Designing a helical minibinder against a bacterial tail assembly chaperone

The site on this bacterial tail assembly chaperone mixes exposed hydrophobic side chains with acids, lysines and glutamines. A binder has to cover the greasy surface without stripping water from polar groups and leaving them unpartnered. Every structure and outcome here is a computed view of the interface, and none comes from an experiment.

The target sequence: MSTNVKPIATINGKKYPLVFGFKFLNEINALKPDVEEVDGFVQLIGGLQDGDAFAFQKLMHAALITYDDLTTKEIDDYLETSEEALTLFENFISFLEQAPLTALRTKKALEAIKKIMAYMEQIQANQQETIA

The starting design, a 94-residue minibinder: SKLSKKEIIKKARKQLEENVEKFMKQIGKKYKEKAEKIVKKYKKKYERALKEYEEDEEDDEEIYEKYMRKLYNIMKKLFILLFFLIELEEEEEQ

Structure prediction before any mutation:
């Protein structure tokens, strides 16, 4: 199945391409070398996989931060009411995987989540065997 | 199946420490300081959850499962972050 969904939000009749540049990275703290930037990015990716609307909200605000003519309220209203927003939600990880500045980190976050989920299942299985 | 609450807490501490040590051995110089700060943050959360479990006067199955799930989630988040740093550093140093 083809994923031809474009990273564009139509808000109040105007098209706003999502921007995954340095302003986006700064907004989600991906450029600063502290605990919060790593914790936040990986949690946002995990949140997208889990359908967490607040993770999606944060990412959309960051992807639209460059536009001076959009308010927080306008973005939130769009996210709460638009069928287009649901499509963006479902494809957001794909957008991050294709964008030059986020592709590597997104790929590695997905790999880490997958591998650790399997690792944790083995830890849990060993605990259940001991208890049973 | 017959472990006391104190034995469960000791086992949980050892489990976290052994796994953290395993992941930290794989962290190179670039991310070592960041990884240490992450470990400190999550060890604090883990110890807080263990204290709450120890101090909870109820000891039924529901309470046990509540805290074991909390501990599991803290470990999972920590290990994801540490593995992410390991993989990221490896890719950047090709």
């Amino acid at each position: 199945m083809s994923t031809n969904v474009k990273p564009i939000a139509t808000i109040n009749g105007k098209k706003y391409p999502l921007v995954f540049g340095f302003k986006f990275l700064n907004e989600i703290n991906a450029l600063k070398p502290d605990v919060e930037e790593v914790d936040g990015f990986v949690q946002l990716i995990g949140g997208l996989q889990d359908g967490d609307a607040f993770a999606f909200q944060k990412l959309m605000h960051a992807a639209l931060i460059t536009y001076d003519d959009l308010t927080t309220k306008e973005i939130d209203d769009y996210l709460e009411t638009s069928e287009e927003a649901l499509t963006l939600f479902e494809n957001f990880i794909s957008f991050l995987e294709q964008a030059p500045l986020t592709a590597l980190r997104t790929k590695k976050a997905l790999e880490a989540i997958k591998k650790i989920m399997a690792y944790m299942e083995q830890i849990q299985a060993n605990q259940q065997e001991t208890i049973a | 199946s017959k472990l006391s609450k104190k034995e469960i807490i000791k086992k949980a501490r050892k489990q976290l420490e052994e796994n953290v040590e395993k992941f930290m051995k794989q962290i190179g110089k670039k991310y070592k300081e960041k990884a240490e700060k992450i470990v400190k943050k999550y060890k604090k959360k883990y110890e807080r959850a263990l204290k709450e479990y120890e101090e909870d006067e109820e000891d039924d199955e529901e309470i046990y499962e509540k805290y074991m799930r909390k501990l599991y989630n803290i470990m999972k988040k920590l290990f994801i972050l540490l593995f992410f740093l390991i993989e990221l550093e490896e890719e950047e140093e090709q």

The binder's third helix lies along a target helix that presents Lys108, Ala112, Ile116 and Met120, and it also reaches target Val38 and Val42. Its second helix meets the acidic stretch from target Asp34 to Asp39, while its first forms hydrogen bonds with target Tyr119 and Gln127. Replacements are always in the binder, and each trial starts from the best design so far.

Trial 1 makes Tyr72→Asn in the third helix, and predicted affinity is higher. The tyrosine rests against target Met120 and Gln124. Asparagine keeps Met120 and forms a hydrogen bond with target Gln127, which binder Met68 now touches too. A compact amide seems to suit this border between greasy and polar surface, and Asn72 is carried forward.

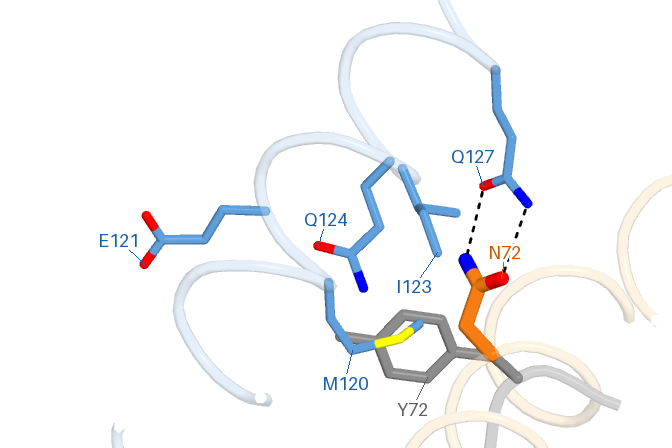
Tyr72→Asn beside target Met120, Gln124 and Gln127, with the old side chain gray, the new one orange and target residues blue. Here and below, any dashes link polar atoms that lie close in one sampled model; the text counts only contacts that most of the models share.

Trial 2, Phe84→Tyr, leaves predicted affinity about the same. This third-helix ring sits among target Val38, Val42, Arg105, Lys108 and Ala109, bridging two helices. Tyrosine holds all of these except Arg105, and its hydroxyl gains no hydrogen bond to the target. Phe84 stays.

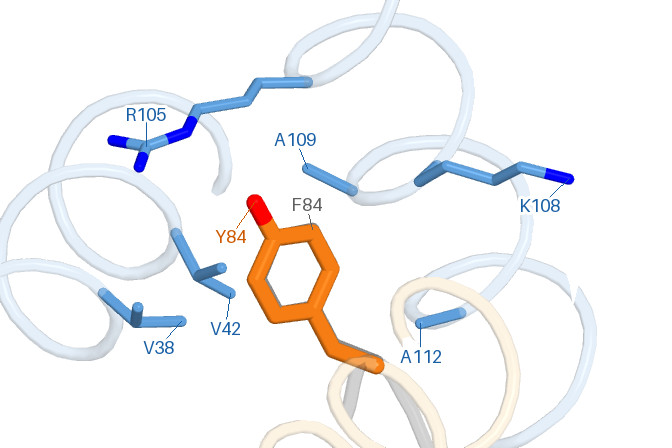
Phe84→Tyr among target Val38, Val42, Arg105 and Lys108.

Trial 3 combines Phe84→Tyr with Glu91→Asp and is level by the score. Here the tyrosine loses target Val38 as well as Arg105. The shorter acid, near the binder's C-terminus, lets go of target Leu104 but preserves the salt bridge to Lys108. Neither replacement is kept.

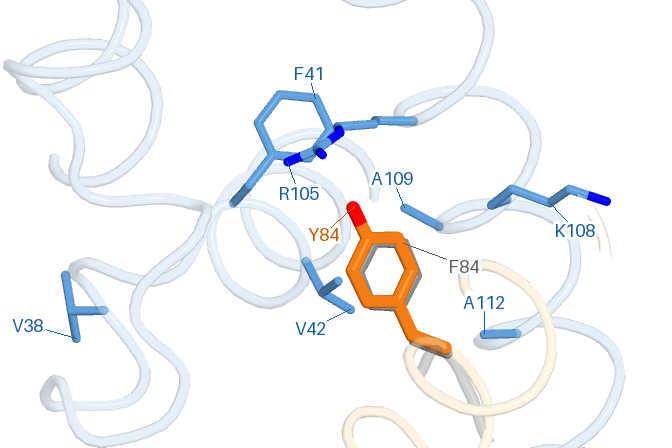
Phe84→Tyr with target Val42, Lys108 and Ala109.

With Gln15→Leu and Glu87→Trp, trial 4 is a far poorer predicted binder. In the first helix, leucine touches target Ile123 and Gln127 but cannot hydrogen-bond to the latter as glutamine does. In the third, tryptophan trades a salt bridge with target Lys108 for contact with Lys108 and Ala112. Contacts with target Val42, Gln127 and Thr130 also disappear elsewhere, suggesting a disturbed fit. Either replacement could be responsible, and both are dropped.

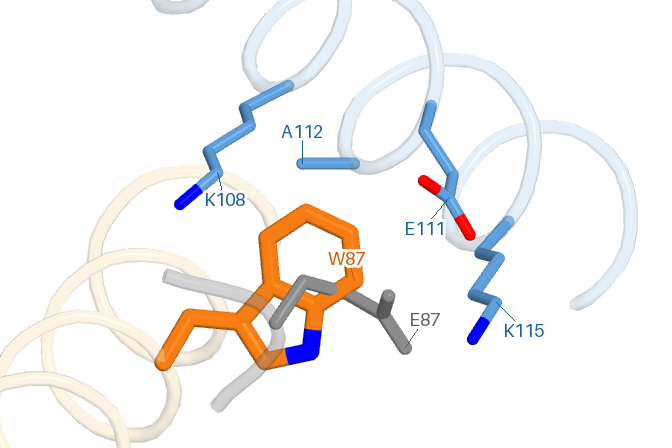
Glu87→Trp near target Lys108, Glu111, Ala112 and Lys115.

Trial 5 introduces Lys34→Leu and Phe83→Glu, which together are predicted to stabilize the complex. In the second helix, a lysine lying against target Glu36 becomes a leucine against Asp34 and Val35. In the third, glutamate retains the ring's contacts with target Ala112, Lys115 and Ile116 and adds a salt bridge to Lys115, although binder Glu87 loses its bridge to target Lys108. The new charge pair and the nonpolar contact may each help, but their shares cannot be separated. Both are carried forward.

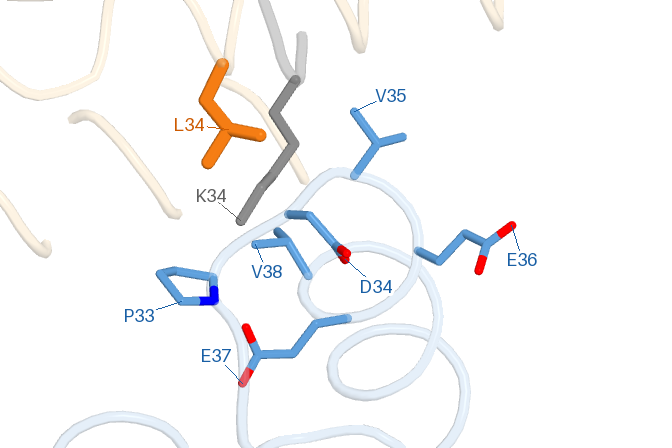
Lys34→Leu alongside target Asp34, Val35 and Glu36.

In trial 6, Leu34→Val makes no real difference to predicted affinity. The shorter branch keeps target Asp34 and loses Val35, while binder Leu85 picks up target Val38, perhaps in compensation. Leu34 remains.

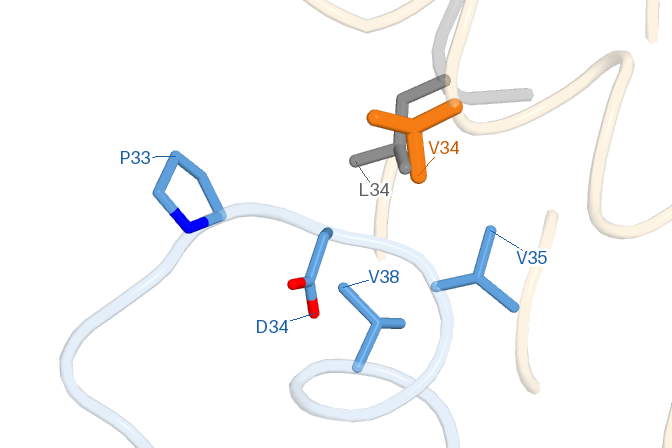
Leu34→Val near target Pro33, Asp34 and Val35.

Trial 7 pairs Leu34→Phe with Glu83→Asn, and predicted affinity is lower. The ring meets target Leu31 and Pro33 instead of Asp34 and Val35. Asparagine, shorter and neutral, keeps only target Ile116, giving up Ala112 and the Lys115 salt bridge. That is a plausible cost, though the relocated ring may contribute. Neither is adopted.

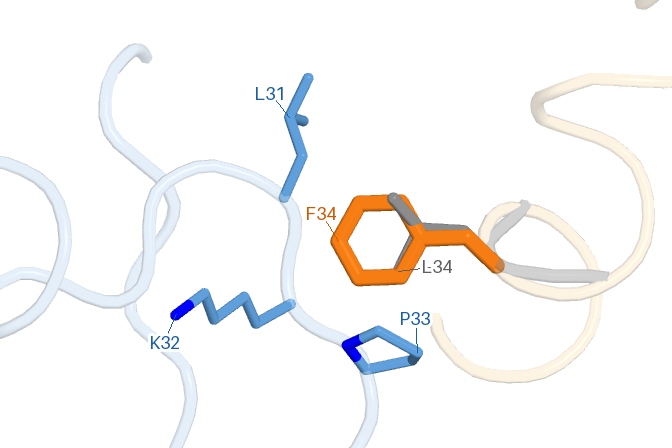
Leu34→Phe by target Leu31, Lys32 and Pro33, with the old binder superposed on the new pose.

Asn19→Ser and Glu87→Gln, in trial 8, give a comparable predicted binder. In the first helix, serine preserves the hydrogen bond to target Tyr119. Glutamine settles against target Lys108, shedding both an unfavorable approach to Glu111 and a salt bridge to Lys115, effects that may cancel. Binder Gln15 also exchanges its hydrogen bond to target Gln127 for contact with Ile123. The best design so far is unchanged.

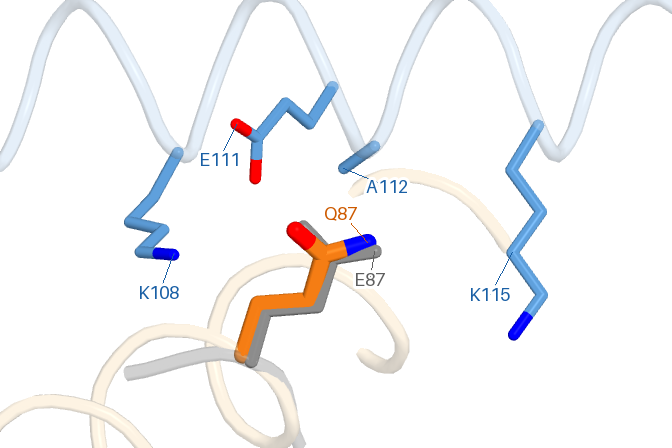
Glu87→Gln facing target Lys108, Glu111 and Lys115.

Trial 9 makes Met68→Leu and Leu88→Gln, both in the third helix, and predicted affinity holds steady. Leu68 touches target Gln127 as methionine does. Gln88 leans on target Lys108, where leucine only grazes Leu104 and Lys108. Even a new salt bridge between binder Lys41 and target Glu36 brings no net gain, so the pair is set aside.

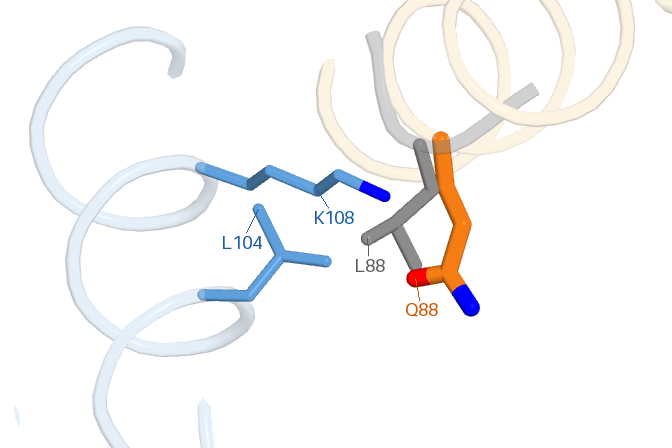
Leu88→Gln next to target Leu104 and Lys108.

Trial 10, with Phe84→Gln and Leu88→Phe, is inferior by the score. Gln84 retains only target Lys108, abandoning Val38, Val42, Arg105 and Ala109. The new ring a turn away finds no lasting partner, and binder Glu91 slips off target Leu104. The likely lesson is that an aromatic ring pays only where the target can enclose it. Both are discarded.

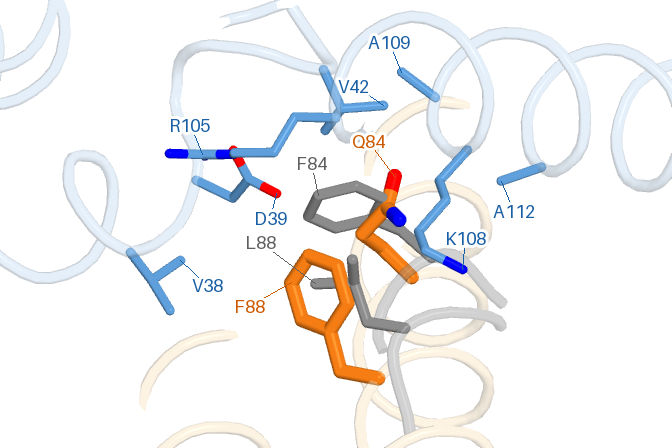
Phe84→Gln and Leu88→Phe with target Val38, Val42, Arg105 and Lys108.

In trial 11, Leu34→Trp and Lys76→Val are predicted neither to stabilize nor to destabilize the complex. Tryptophan spreads over target Pro33, Asp34 and Val38 but leaves Val35, so this edge apparently has room for bulk. In the third helix, valine keeps target Met120 and loses Met117. Neither goes forward.

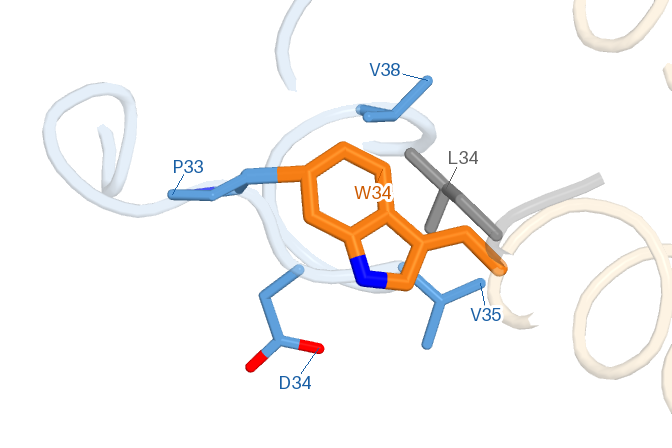
Leu34→Trp beside target Pro33, Asp34, Val35 and Val38.

Trial 12 makes Asn72→Ser, with essentially unchanged predicted affinity. Serine only brushes target Met120 and Gln124, and the hydrogen bond to Gln127 goes, as does the contact of binder Met68 with that residue. The bond therefore looks dispensable, and is unlikely to be the whole explanation of trial 1. Asn72 stays.

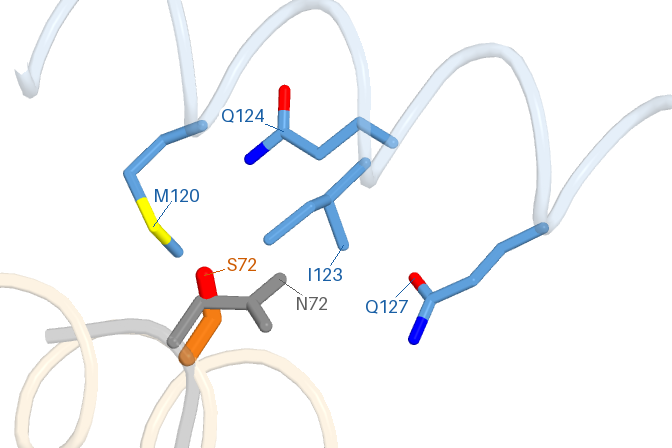
Asn72→Ser near target Met120, Gln124 and Gln127.

Trial 13 brings Lys76→Ile and Phe84→Glu, and predicted affinity is much lower. Isoleucine maintains the contacts with target Met117 and Met120, whereas glutamate holds only Val42 of the ring's former neighbors. Binder Phe79, Ile80 and Leu81 each lose a hydrophobic partner, and gains toward the target's C-terminus do not compensate. A carboxylate in a largely nonpolar pocket is the probable cause, although it is not tested alone. The pair is rejected.

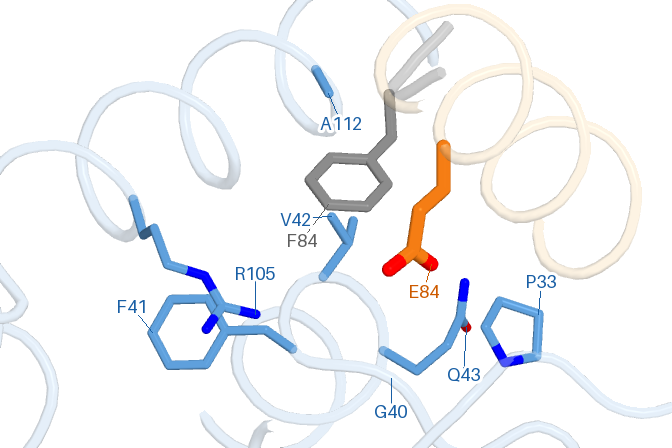
Phe84→Glu with target Phe41, Val42 and Arg105.

Asn72→Phe, in trial 14, is about equal by the score. The ring touches target Met120 and Gln124, as the original tyrosine does, and gives up the Gln127 hydrogen bond. Since asparagine, serine and phenylalanine fare alike, tyrosine's hydroxyl may be the original liability, but the contacts do not show why. Asn72 is retained.

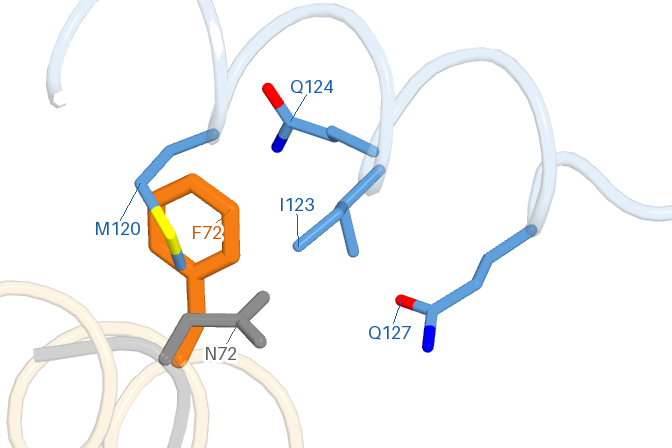
Asn72→Phe beside target Met120, Ile123, Gln124 and Gln127.

Trial 15 makes Phe79→Trp and Phe84→Trp, which are predicted to destabilize the complex. Midway along the third helix, Trp79 keeps target Ile116 and Tyr119 but loses Met120 and Ile123. Trp84 swaps target Val38 for Phe41 and hydrogen-bonds to the Arg105 backbone. Meanwhile, binder Gln15 loses its bond to target Gln127, and binder Asn19 sits less snugly against target Tyr119. One or both larger rings may be shifting the binder, and neither is kept.

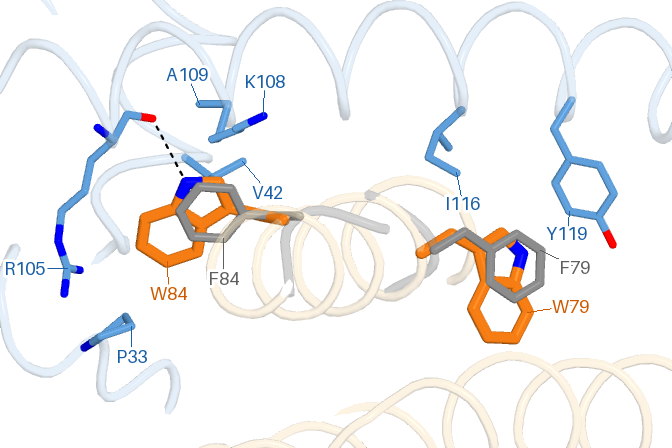
Phe79→Trp and Phe84→Trp among target Val42, Arg105, Ile116 and Tyr119.

With Ile38→Val and Phe79→Met, trial 16 is an equivalent predicted binder. The second-helix valine still reaches target Val35. Methionine covers target Ile116, Tyr119 and Met120, while binder Met75 takes over the contact with target Ile123. A flexible hydrophobic chain seems able to stand in for the ring, but the best design so far remains as it is.

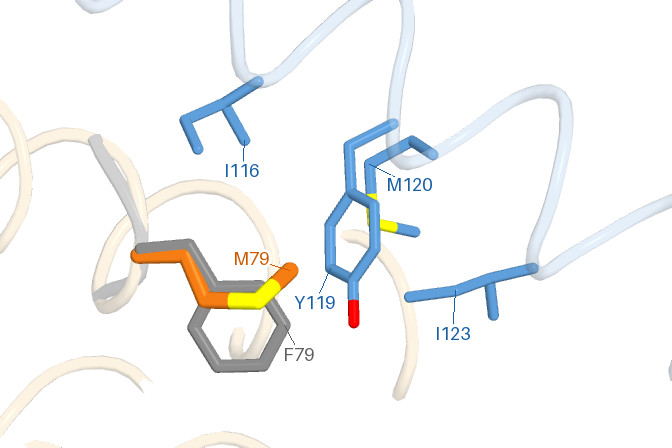
Phe79→Met facing target Ile116, Tyr119, Met120 and Ile123.

Trial 17 combines Ala12→Val with Glu87→Leu and is superior by the score. In the first helix, valine just reaches target Ile131, where alanine has no consistent contact. Leucine forfeits the salt bridge to target Lys115 but removes the repulsion with Glu111, and lies against Lys108, Glu111 and Ala112. Binder Lys11, Tyr64 and Leu88 gain target Ile131, Ala132 and Arg105, respectively. Glutamine and tryptophan also remove the charge at 87 without a gain, so moderate hydrophobic bulk may be what matters, although each comes with a second replacement. Both Val12 and Leu87 are carried forward.

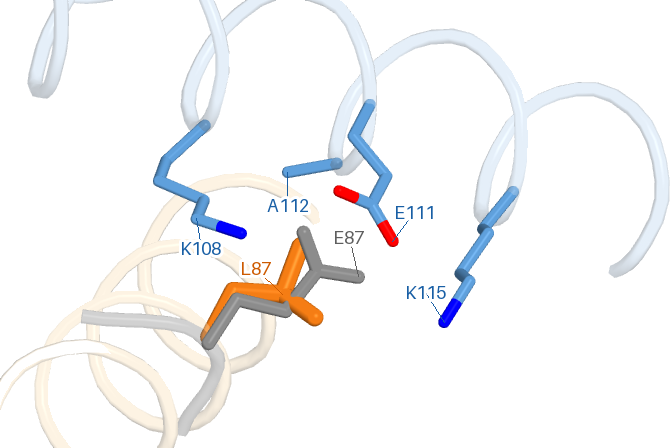
Glu87→Leu alongside target Lys108, Glu111, Ala112 and Lys115.

In trial 18, Leu3→Ser and Tyr64→Met leave predicted affinity roughly where it is. Leu3, in the N-terminal loop, touches target Ile131, and Tyr64, in the third helix, touches Ile131 and Ala132. Neither new side chain engages the target consistently. Binder Lys11 gains a hydrogen bond to the backbone of target Thr130 and binder Lys41 meets target Val35, possibly offsetting the losses. Neither replacement is taken up.

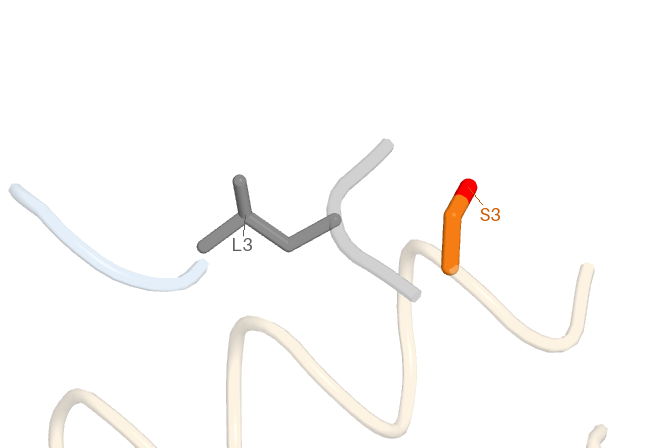
Leu3→Ser, with the old binder superposed on the new pose and no target residue close enough to draw.

The best design overall comes from trial 17 and carries Ala12→Val, Lys34→Leu, Tyr72→Asn, Phe83→Glu and Glu87→Leu. It is a far better predicted binder than the start, and its interface is modelled with confidence.

Its sequence: SKLSKKEIIKKVRKQLEENVEKFMKQIGKKYKELAEKIVKKYKKKYERALKEYEEDEEDDEEIYEKYMRKLNNIMKKLFILLEFLILLEEEEEQ

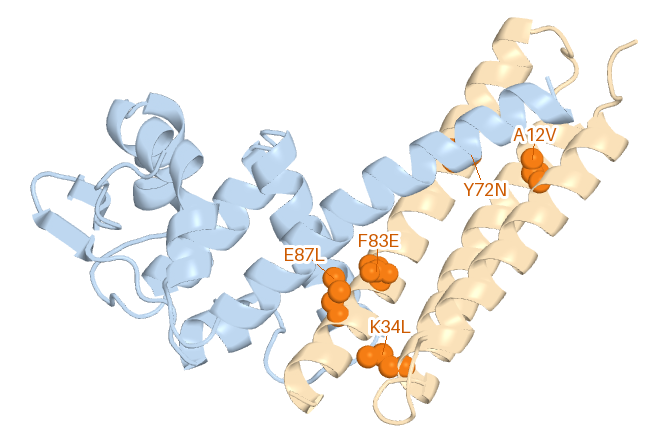
The whole final complex, with the target pale blue, the binder pale orange and the side chains that differ from the start as orange spheres.

The predictions favor a hydrophobic face on the binder's third helix, with Phe84 between target Val38, Val42 and Ala109, Ile80 and Leu81 alongside, and phenylalanine or methionine at 79 over target Ile116 and Met120. Beside this core, they favor designs with glutamate at 83 pairing with target Lys115, leucine at 87 beside target Glu111, and a nonpolar residue at 34 near target Asp34. The best design also retains an acid at 91 for target Lys108, Lys41 and Tyr42 for target Asp39, and hydrogen-bonding side chains at 15 and 19 for target Gln127 and Tyr119. Binder position 72 accepts asparagine, serine or phenylalanine in preference to tyrosine, and the contacts at the target's C-terminal tip look forgiving. The things to avoid, all inferred from paired replacements, are an amide or acid at 84, a short neutral side chain at 83, tryptophans at both 79 and 84, and tryptophan at 87 combined with leucine at 15.